# Interface review of a minibinder against an Apibacter DMP19 family protein

The surface that this binder covers on the DMP19 family protein from Apibacter is largely helical and polar. Asparagine, glutamine and glycine residues form its centre. On one side lie a glutamate and exposed aromatic rings, and on the other a loop and a helix rich in aspartate. The 64-residue minibinder lays two helices across this surface.

Target sequence: MESIIDRYYNLSVQGSKEDWFSGEISIKWYEYIFELSLKLRITYLVTILHNQVFNGGFDQYFINGYGQFSLLTIRALLDIEAYEKAFIVQKAYDSVNEDKLDDQFFRNKLLKKQIKGLFDDDKLIDELDLLSDEYYETENKVKILDLLTKYLKK

Starting binder sequence: MSKSERKKLRESKIEVHEILDKIERIITRRFSSGKFTPEEEKRILRVFYSLQREVHELFRILKR

Computed backbone of the complex, before any changes:
Amino acid sequence: MESIIDRYYNLSVQGSKEDWFSGEISIKWYEYIFELSLKLRITYLVTILHNQVFNGGFDQYFINGYGQFSLLTIRALLDIEAYEKAFIVQKAYDSVNEDKLDDQFFRNKLLKKQIKGLFDDDKLIDELDLLSDEYYETENKVKILDLLTKYLKK
Amino acid sequence: MSKSERKKLRESKIEVHEILDKIERIITRRFSSGKFTPEEEKRILRVFYSLQREVHELFRILKR
């Protein structure tokens, strides 16, 4: 009835709380995802990346705060052998984290809407749109959700 | 497009992304209630993601 991805995804969000998303996004959201078991964490990160980027681009992914998971998501993509997508996410993260902040400080700035070129002007948007187009092209070659399914059935 | 119009478009885009993200969380929370069949849930998500793609494309066109 449910796909294996749906089952793992539903379990991955079972402990989430809506007050984490009211106003300024809570650090508890990152902590919760970080502490998930490996299959649950990978399922959440890959599913969220795909839904945000494929439907709204990398600017949606970062603006909505999901970009706080960028480094975890790159590792998840490598684990499911989505190598091209991992490279694309790395480029997007490097562009948005131009100042090369340690990730914890980057996440904090992102959640406070303080990343220059993303919230205060359009400097990053053209590059993020190009990376979104690269992401779309990789889906024509290999579907990321097929890679995730294969990983989960191991 | 003027700097003032570009700023207004950017601010509107940020607000729309936030609203759409909130709606998505409401949708998925409603699925947890069990009131929809799996087929209905897939249809709702398909409609919602189609909306997101159209909004994304609209902002890409307008920023030029």

All structures and binding outcomes described here come from computation, and none has been measured. Each trial applies one or more edits to the template, meaning the best binder so far, and only a variant that ranks higher replaces it.

## Helix 2 and the contacts flanking the polar centre

Trial 1 makes the edit Tyr49→Val, and predicted affinity falls sharply. In the template, this helix 2 tyrosine rests against target Asn51 and Asn55 and hydrogen-bonds to Asn51. With valine, the binder cannot be placed reliably on the target. A short, branched side chain probably cannot cover these amides as a flat ring does, and valine also suits a helix poorly.

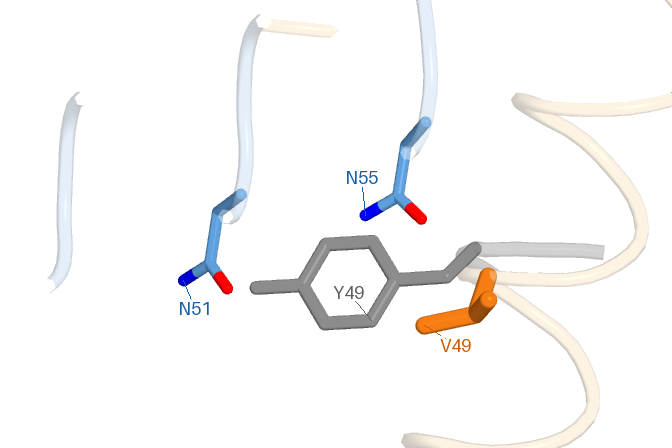
Binder edit Tyr49→Val, with the old side chain in gray, the new one in orange, and target Asn51 and Asn55 in blue. The close-ups each come from a single predicted structure, whose polar contacts are dashed; the text follows the consensus of the predictions, so the two can differ.

In trial 2, Arg60→Asn is expected to hurt. Farther along helix 2, the arginine forms salt bridges with target Asp129 and Asp133, whereas asparagine only grazes Asp129. The likely cost is the loss of both reach and positive charge opposite an acidic stretch of helix.

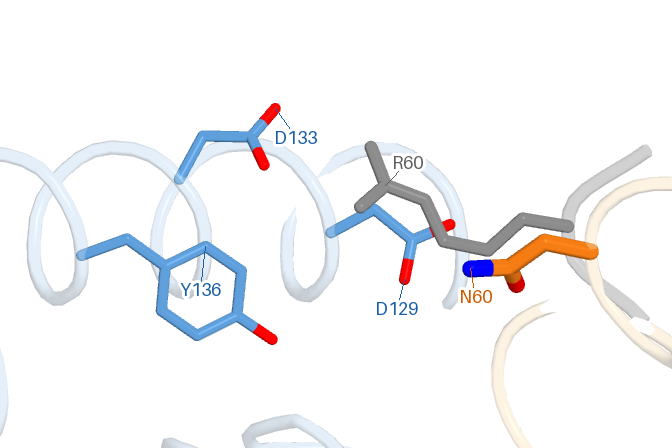
Binder edit Arg60→Asn, shown with target Asp129, Asp133 and Tyr136.

Trial 3, Arg60→Ser, ranks lower than the template. Serine makes no lasting contact with the target, so the salt bridges disappear again. The backbone hydrogen bond between binder Arg53 and target Asn55 goes too, suggesting that the edit affects how helix 2 sits about two turns away.

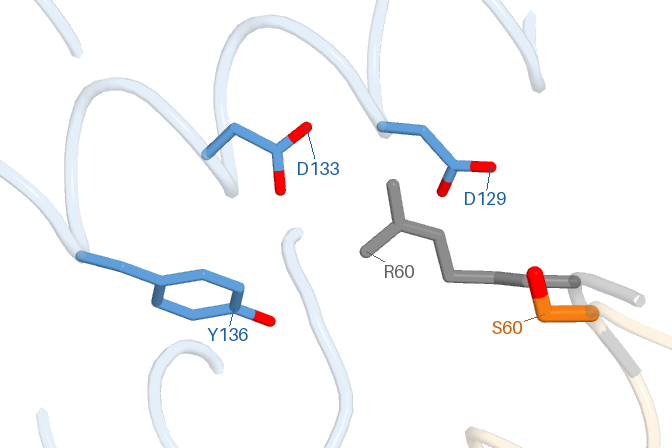
Binder edit Arg60→Ser, with Asp129, Asp133 and Tyr136 of the target.

Tyr49→Ser, in trial 4, is predicted to diminish binding. Serine hydrogen-bonds to target Asn55 but gives up the tyrosine's packing and its bond to Asn51. The penalty is smaller than with valine, perhaps because a hydroxyl suits these amides, yet a small polar group does not appear to replace the ring.

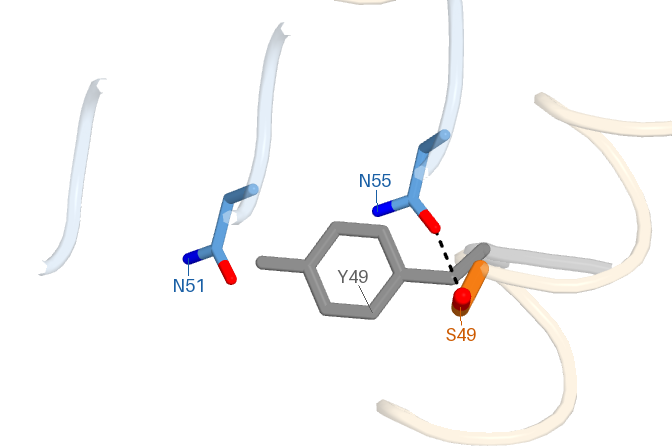
Binder edit Tyr49→Ser beside target Asn51 and Asn55.

Trial 5 combines Arg10→Lys + Asp21→Glu + Tyr49→Gln and is predicted to be strongly deleterious. In the template, binder Arg10 on helix 1 hydrogen-bonds to the backbone of target Phe119 and Asp120 and pairs with Asp122. Binder Asp21 lies against target Asn64 and Tyr66, with a hydrogen bond to the latter. The variant has no dependable modelled position. Both helix 1 edits preserve charge while changing shape, but the ring at position 49 is also removed, so the blame cannot be divided.

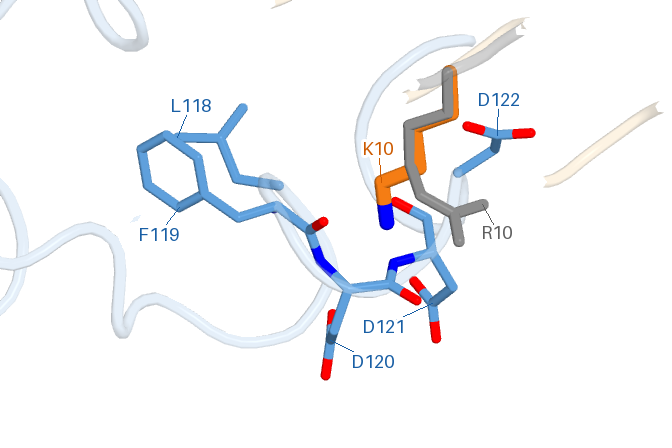
Binder edit Arg10→Lys, with the variant overlaid on the template's pose, near target residues Leu118 to Asp122.

With Arg60→Ala in trial 6, predicted affinity falls. Like serine, alanine has no stable target contact, and the backbone bond from binder Arg53 to target Asn55 is lost. Alanine favors helices, so the shared result at position 60 points to the missing arginine contacts more than to a weakened helix. The starting design remains the template.

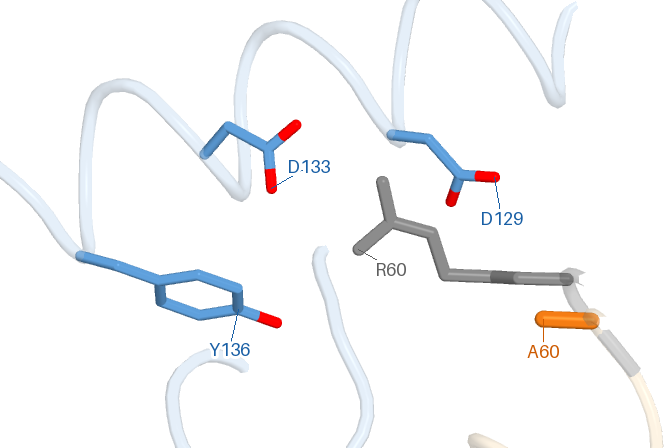
Binder edit Arg60→Ala opposite target Asp129, Asp133 and Tyr136.

## Helix 1 against the target's N-terminal region

Trial 7 introduces Ser32→Leu, which is predicted to boost binding. The serine, late in helix 1, has no consistent partner, while leucine settles against target Asn10, Val13 and Gln14. Its nonpolar side chain plausibly extends the interface by covering the valine and the carbon portions of the neighbouring polar residues. Leu32 is carried forward in the new template.

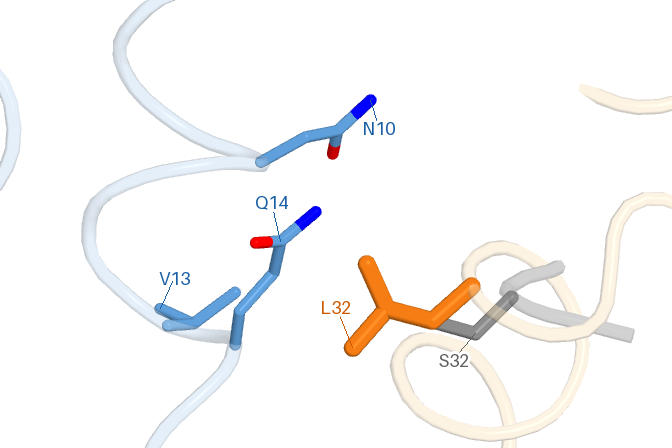
Binder edit Ser32→Leu, shown with target Asn10, Val13 and Gln14.

Trial 8, Arg25→Tyr, ranks far lower than this template. Binder Arg25 forms a salt bridge with target Glu18 while leaning on target Phe21, an arrangement suited to a long side chain with a charged tip. Tyrosine has bulk but no positive charge. The variant yields no trustworthy complex, so its own contacts cannot be read.

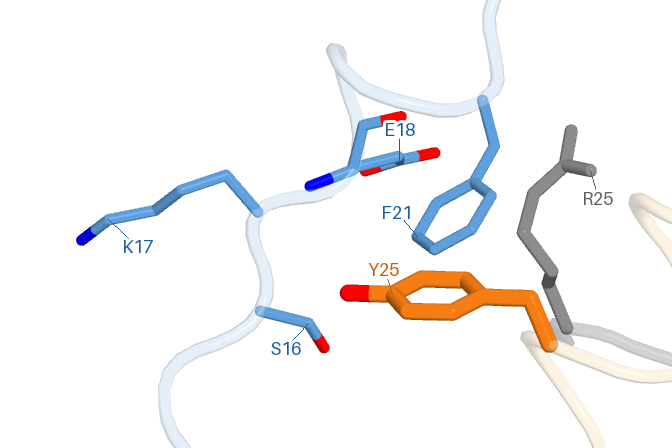
Binder edit Arg25→Tyr, with target Ser16, Lys17, Glu18 and Phe21.

In trial 9, Arg25→Met is expected to hurt considerably. Methionine keeps the contact with target Phe21 but loses the salt bridge to target Glu18, and binder Leu32 slips away from target Gln14. Contact with the ring therefore seems insufficient, and the charge pair is probably much of what Arg25 contributes.

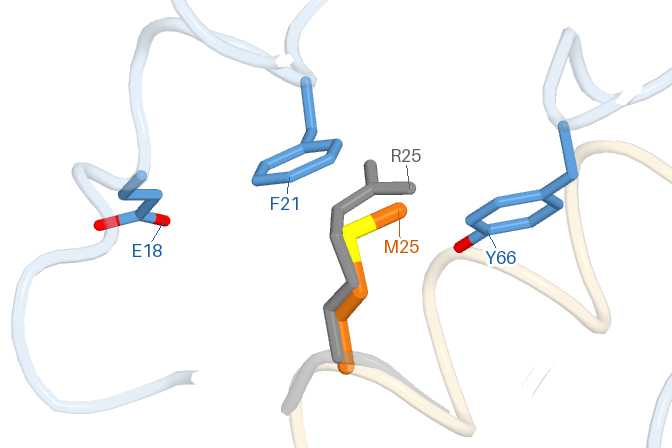
Binder edit Arg25→Met near target Glu18, Phe21 and Tyr66.

## The acidic flank and the central asparagines

Trial 10 applies Arg10→Gln + Arg53→Leu + Lys63→Asn, and predicted affinity falls steeply. In the template, binder Arg10 holds the target's acidic loop and binder Arg53 hydrogen-bonds to target Asn55. Binder Lys63 lies along target Ile125 and pairs with Asp126. No reliable binding arrangement emerges for the variant. Removing so much positive charge opposite an acidic surface is a plausible cause, although no edit is tested alone.

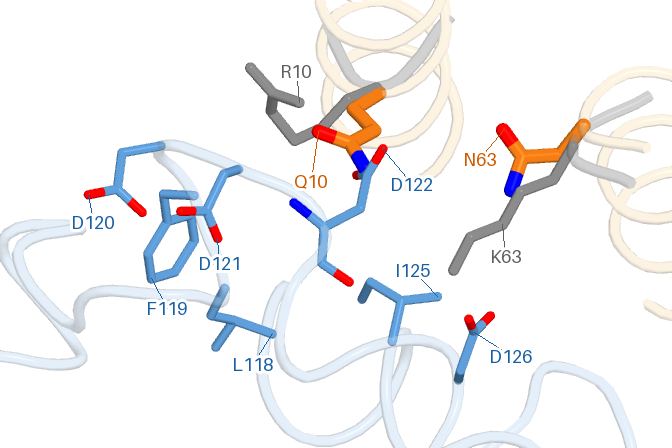
Binder edits Arg10→Gln + Lys63→Asn, with the variant overlaid on the template's pose, beside target Leu118 to Asp122, Ile125 and Asp126.

Trial 11 brings together Tyr49→Phe + His56→Arg + Lys63→Arg and is predicted to be beneficial. Phe49 still covers target Asn51 and Asn55, without the tyrosine's hydrogen bond. Arg56 gives up the histidine's bond to the backbone of target Gly56 but keeps the one to Tyr136. It also fits against target Gly56, Gly57 and Tyr136 and gains a salt bridge to Asp129. Arg63 retains the lysine's contacts with target Ile125 and Asp126 and reaches Asp129 as well.

Better pairing with the acidic helix may explain the gain, but no single edit can take the credit. The hydroxyl at position 49 appears dispensable, at least in this combination. All three edits enter the template.

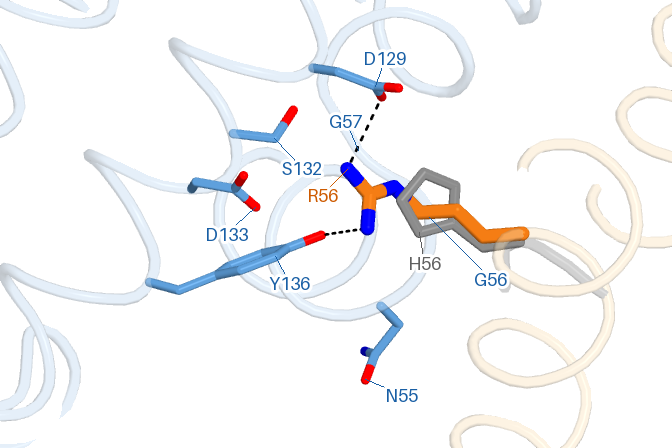
Binder edit His56→Arg among target residues including Gly56, Gly57, Asp129 and Tyr136.

Arg29→Tyr + Pro38→Met + Gln52→Arg, in trial 12, is predicted to diminish binding greatly. Beforehand, binder Arg29 pairs with target Glu18, binder Pro38 touches target Met1, and binder Gln52 sits against target Asn55. Afterwards, the binder's placement is too uncertain to interpret. The lost charge pair or crowding at the polar centre could be responsible, and the trial does not separate them.

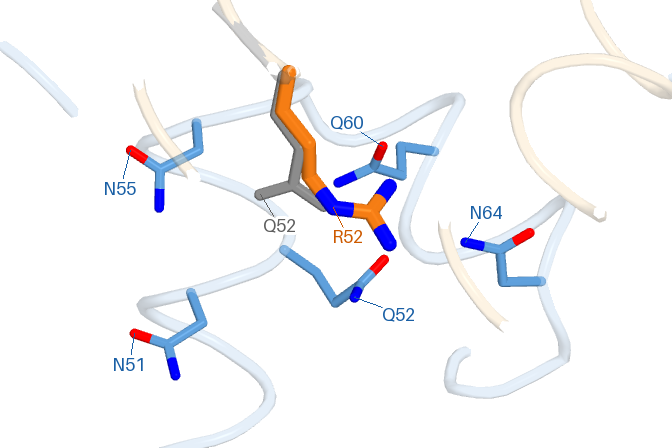
Binder edit Gln52→Arg, with the variant overlaid on the template's pose, near target Asn51, Gln52, Asn55, Gln60 and Asn64.

## Along the binding face of helix 1

Trial 13 makes the edit Ile14→Trp and ranks far lower. Both side chains contact target Ile63 and Phe119, so the contacts alone do not explain the drop. One possibility is that this small hydrophobic patch cannot accommodate an indole ring without strain.

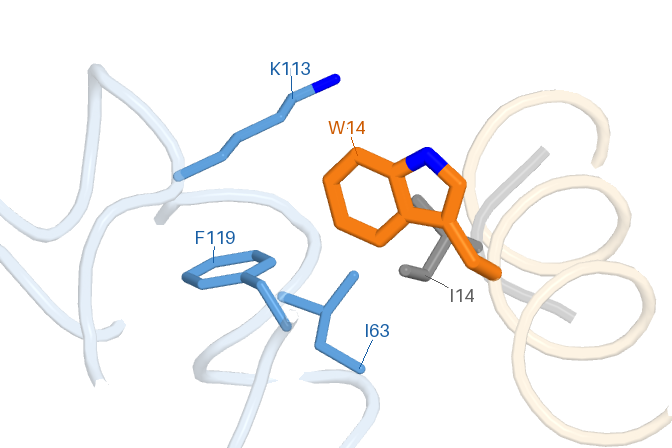
Binder edit Ile14→Trp, shown with target Ile63, Lys113 and Phe119.

In trial 14, Arg25→Asn + Arg29→Phe + Leu32→Phe is expected to hurt severely. Asn25 still touches target Phe21, and Phe29 lies against target Glu18 and Phe21, but neither can replace the arginines' salt bridges to that glutamate. Phe32 meets target Val13 instead of Asn10 and Gln14, and binder Pro38 loses contact with target Met1. The edits are confounded, although the result agrees with the earlier signs that target Glu18 needs a positive partner.

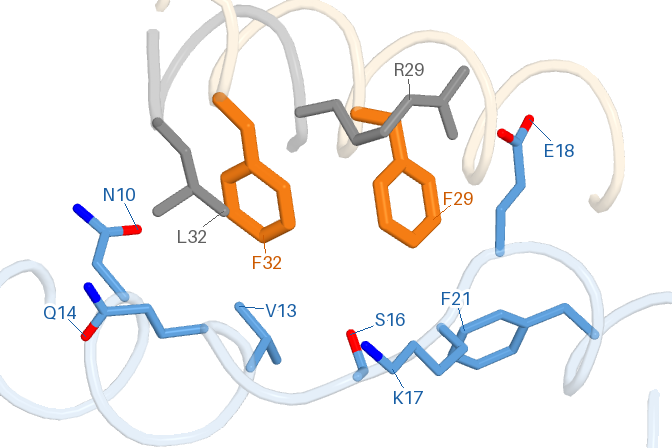
Binder edits Arg29→Phe + Leu32→Phe, with target residues including Asn10, Val13, Gln14, Glu18 and Phe21.

With Lys13→Glu in trial 15, predicted affinity rises. The local contact does not account for this, since a salt bridge to target Asp59 gives way to a like charge close by. However, binder Arg10 rearranges. It leaves target Asp120 and Asp122, takes over the pairing with Asp59, and hydrogen-bonds to the backbone of target Leu118 and Asp121. Removing the lysine may free Asp59 for an arginine that can link it to the target's loop, outweighing the repulsion. Glu13 joins the template.

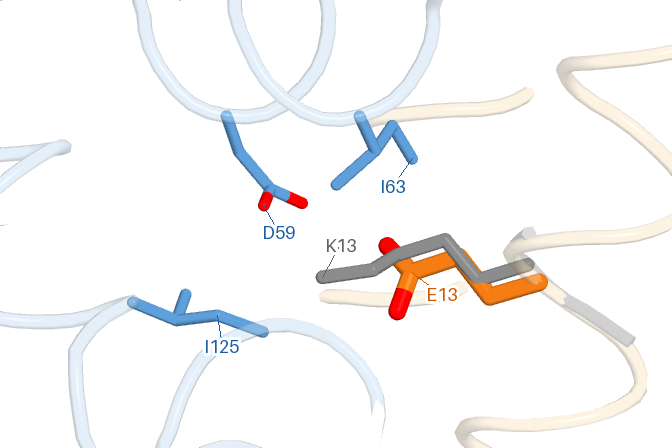
Binder edit Lys13→Glu near target Asp59, Ile63 and Ile125.

Trial 16, Asp21→Ser + Thr28→Gln + Pro38→Met, is predicted to be neutral. Ser21 hydrogen-bonds to target Asn64, replacing the aspartate's contacts with Asn64 and Tyr66. Where Thr28 only brushes target Tyr9 and Val13, glutamine bonds to the former and rests on the latter. Met38, on helix 2, engages target Met1 and Glu2, whereas proline hardly reaches Met1.

Elsewhere, binder Ile14, Glu18 and Glu24 gain contacts with target Ile63, Lys113 and Tyr66, respectively. Gains and losses may cancel, or the added contacts may be worth little. The template is unchanged.

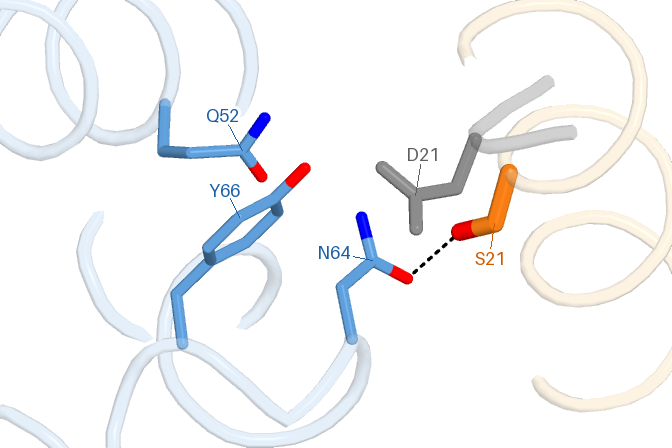
Binder edit Asp21→Ser beside target Gln52, Asn64 and Tyr66.

Leu32→Tyr, in trial 17, is predicted to be deleterious. Tyrosine contacts target Asn10, Val13 and Gln14 just as leucine does, and adds a hydrogen bond to the Asn10 backbone. These contacts offer no clear reason for the loss, though a compact aliphatic side chain may fit this surface better than a rigid ring.

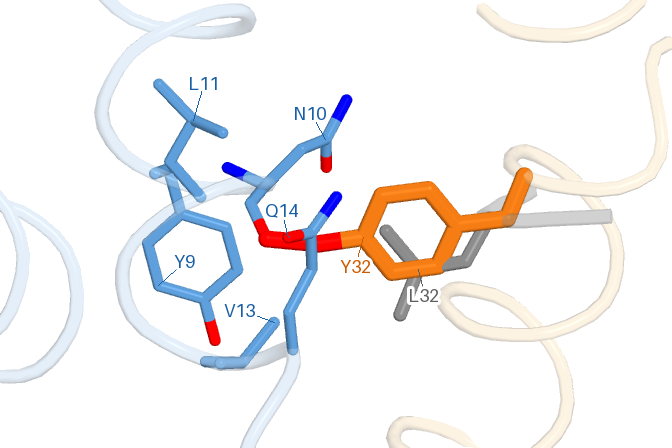
Binder edit Leu32→Tyr, with target Tyr9, Asn10, Leu11, Val13 and Gln14.

Trial 18 introduces His17→Tyr, and the variant ranks lower. Both rings lie against target Gln60 and Ile63, but the histidine's hydrogen bond to Gln60 is lost. A backbone hydrogen bond to target Asn64 appears, and binder Ile14 gains contact with target Ile63. These apparently fail to compensate, which suggests that the bond to Gln60, or the smaller ring that makes it, matters here.

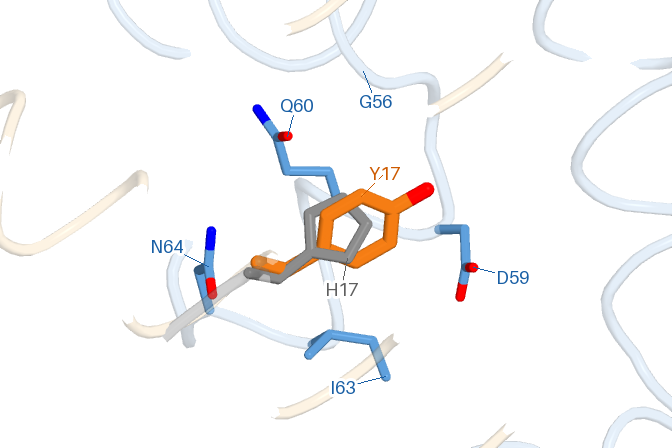
Binder edit His17→Tyr among target Gly56, Asp59, Gln60, Ile63 and Asn64.

## The interface as a whole

The best design is the template established in trial 15, which carries Lys13→Glu + Ser32→Leu + Tyr49→Phe + His56→Arg + Lys63→Arg. It ranks far higher than the starting design, and its interface is predicted with confidence.

Final binder sequence: MSKSERKKLRESEIEVHEILDKIERIITRRFLSGKFTPEEEKRILRVFFSLQREVRELFRILRR

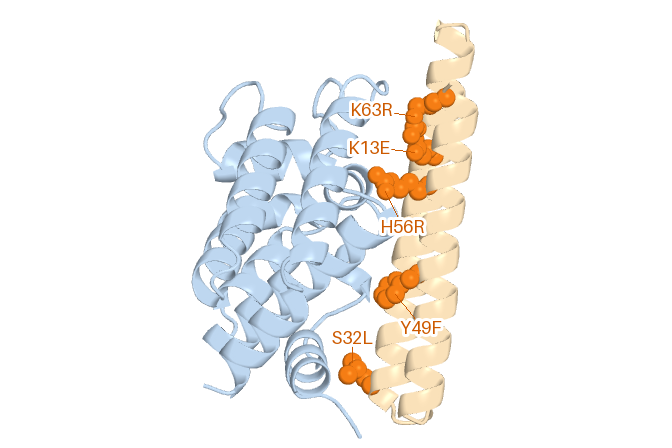
The whole final complex, with the target in pale blue, the binder in pale orange, and side chains that differ from the start as orange spheres.

On binder helix 1, the predictions favor arginine at 25, serving both target Glu18 and Phe21, and histidine at 17, bonded to target Gln60. They favor moderately sized aliphatic residues on the nonpolar patches, with Ile14 against target Phe119 and Leu32 over target Val13. Glutamate is preferred to lysine at 13, in a setting where binder Arg10 can span target Asp59 and the loop backbone.

On helix 2, they favor an aromatic ring at 49 over target Asn51 and Asn55, with binder Gln52 and Arg53 also meeting Asn55. Long, positive side chains at 56, 60 and 63 suit the acidic flank, with some qualifications. Arg56 and Arg63 are supported only as part of a combined change, and in the final model Arg63 lies against target Asp122 and Ile125 without a salt bridge. Arg60 outranks each replacement in the starting design but is not among the final contacts.

The predictions argue against neutralizing position 25, shrinking 49 or 60, and placing larger aromatic residues at 14, 17 or 32. They also favor judging an edit by the whole interface, since a variant can gain a hydrogen bond and rank lower, or lose a salt bridge at the edited position and rank higher.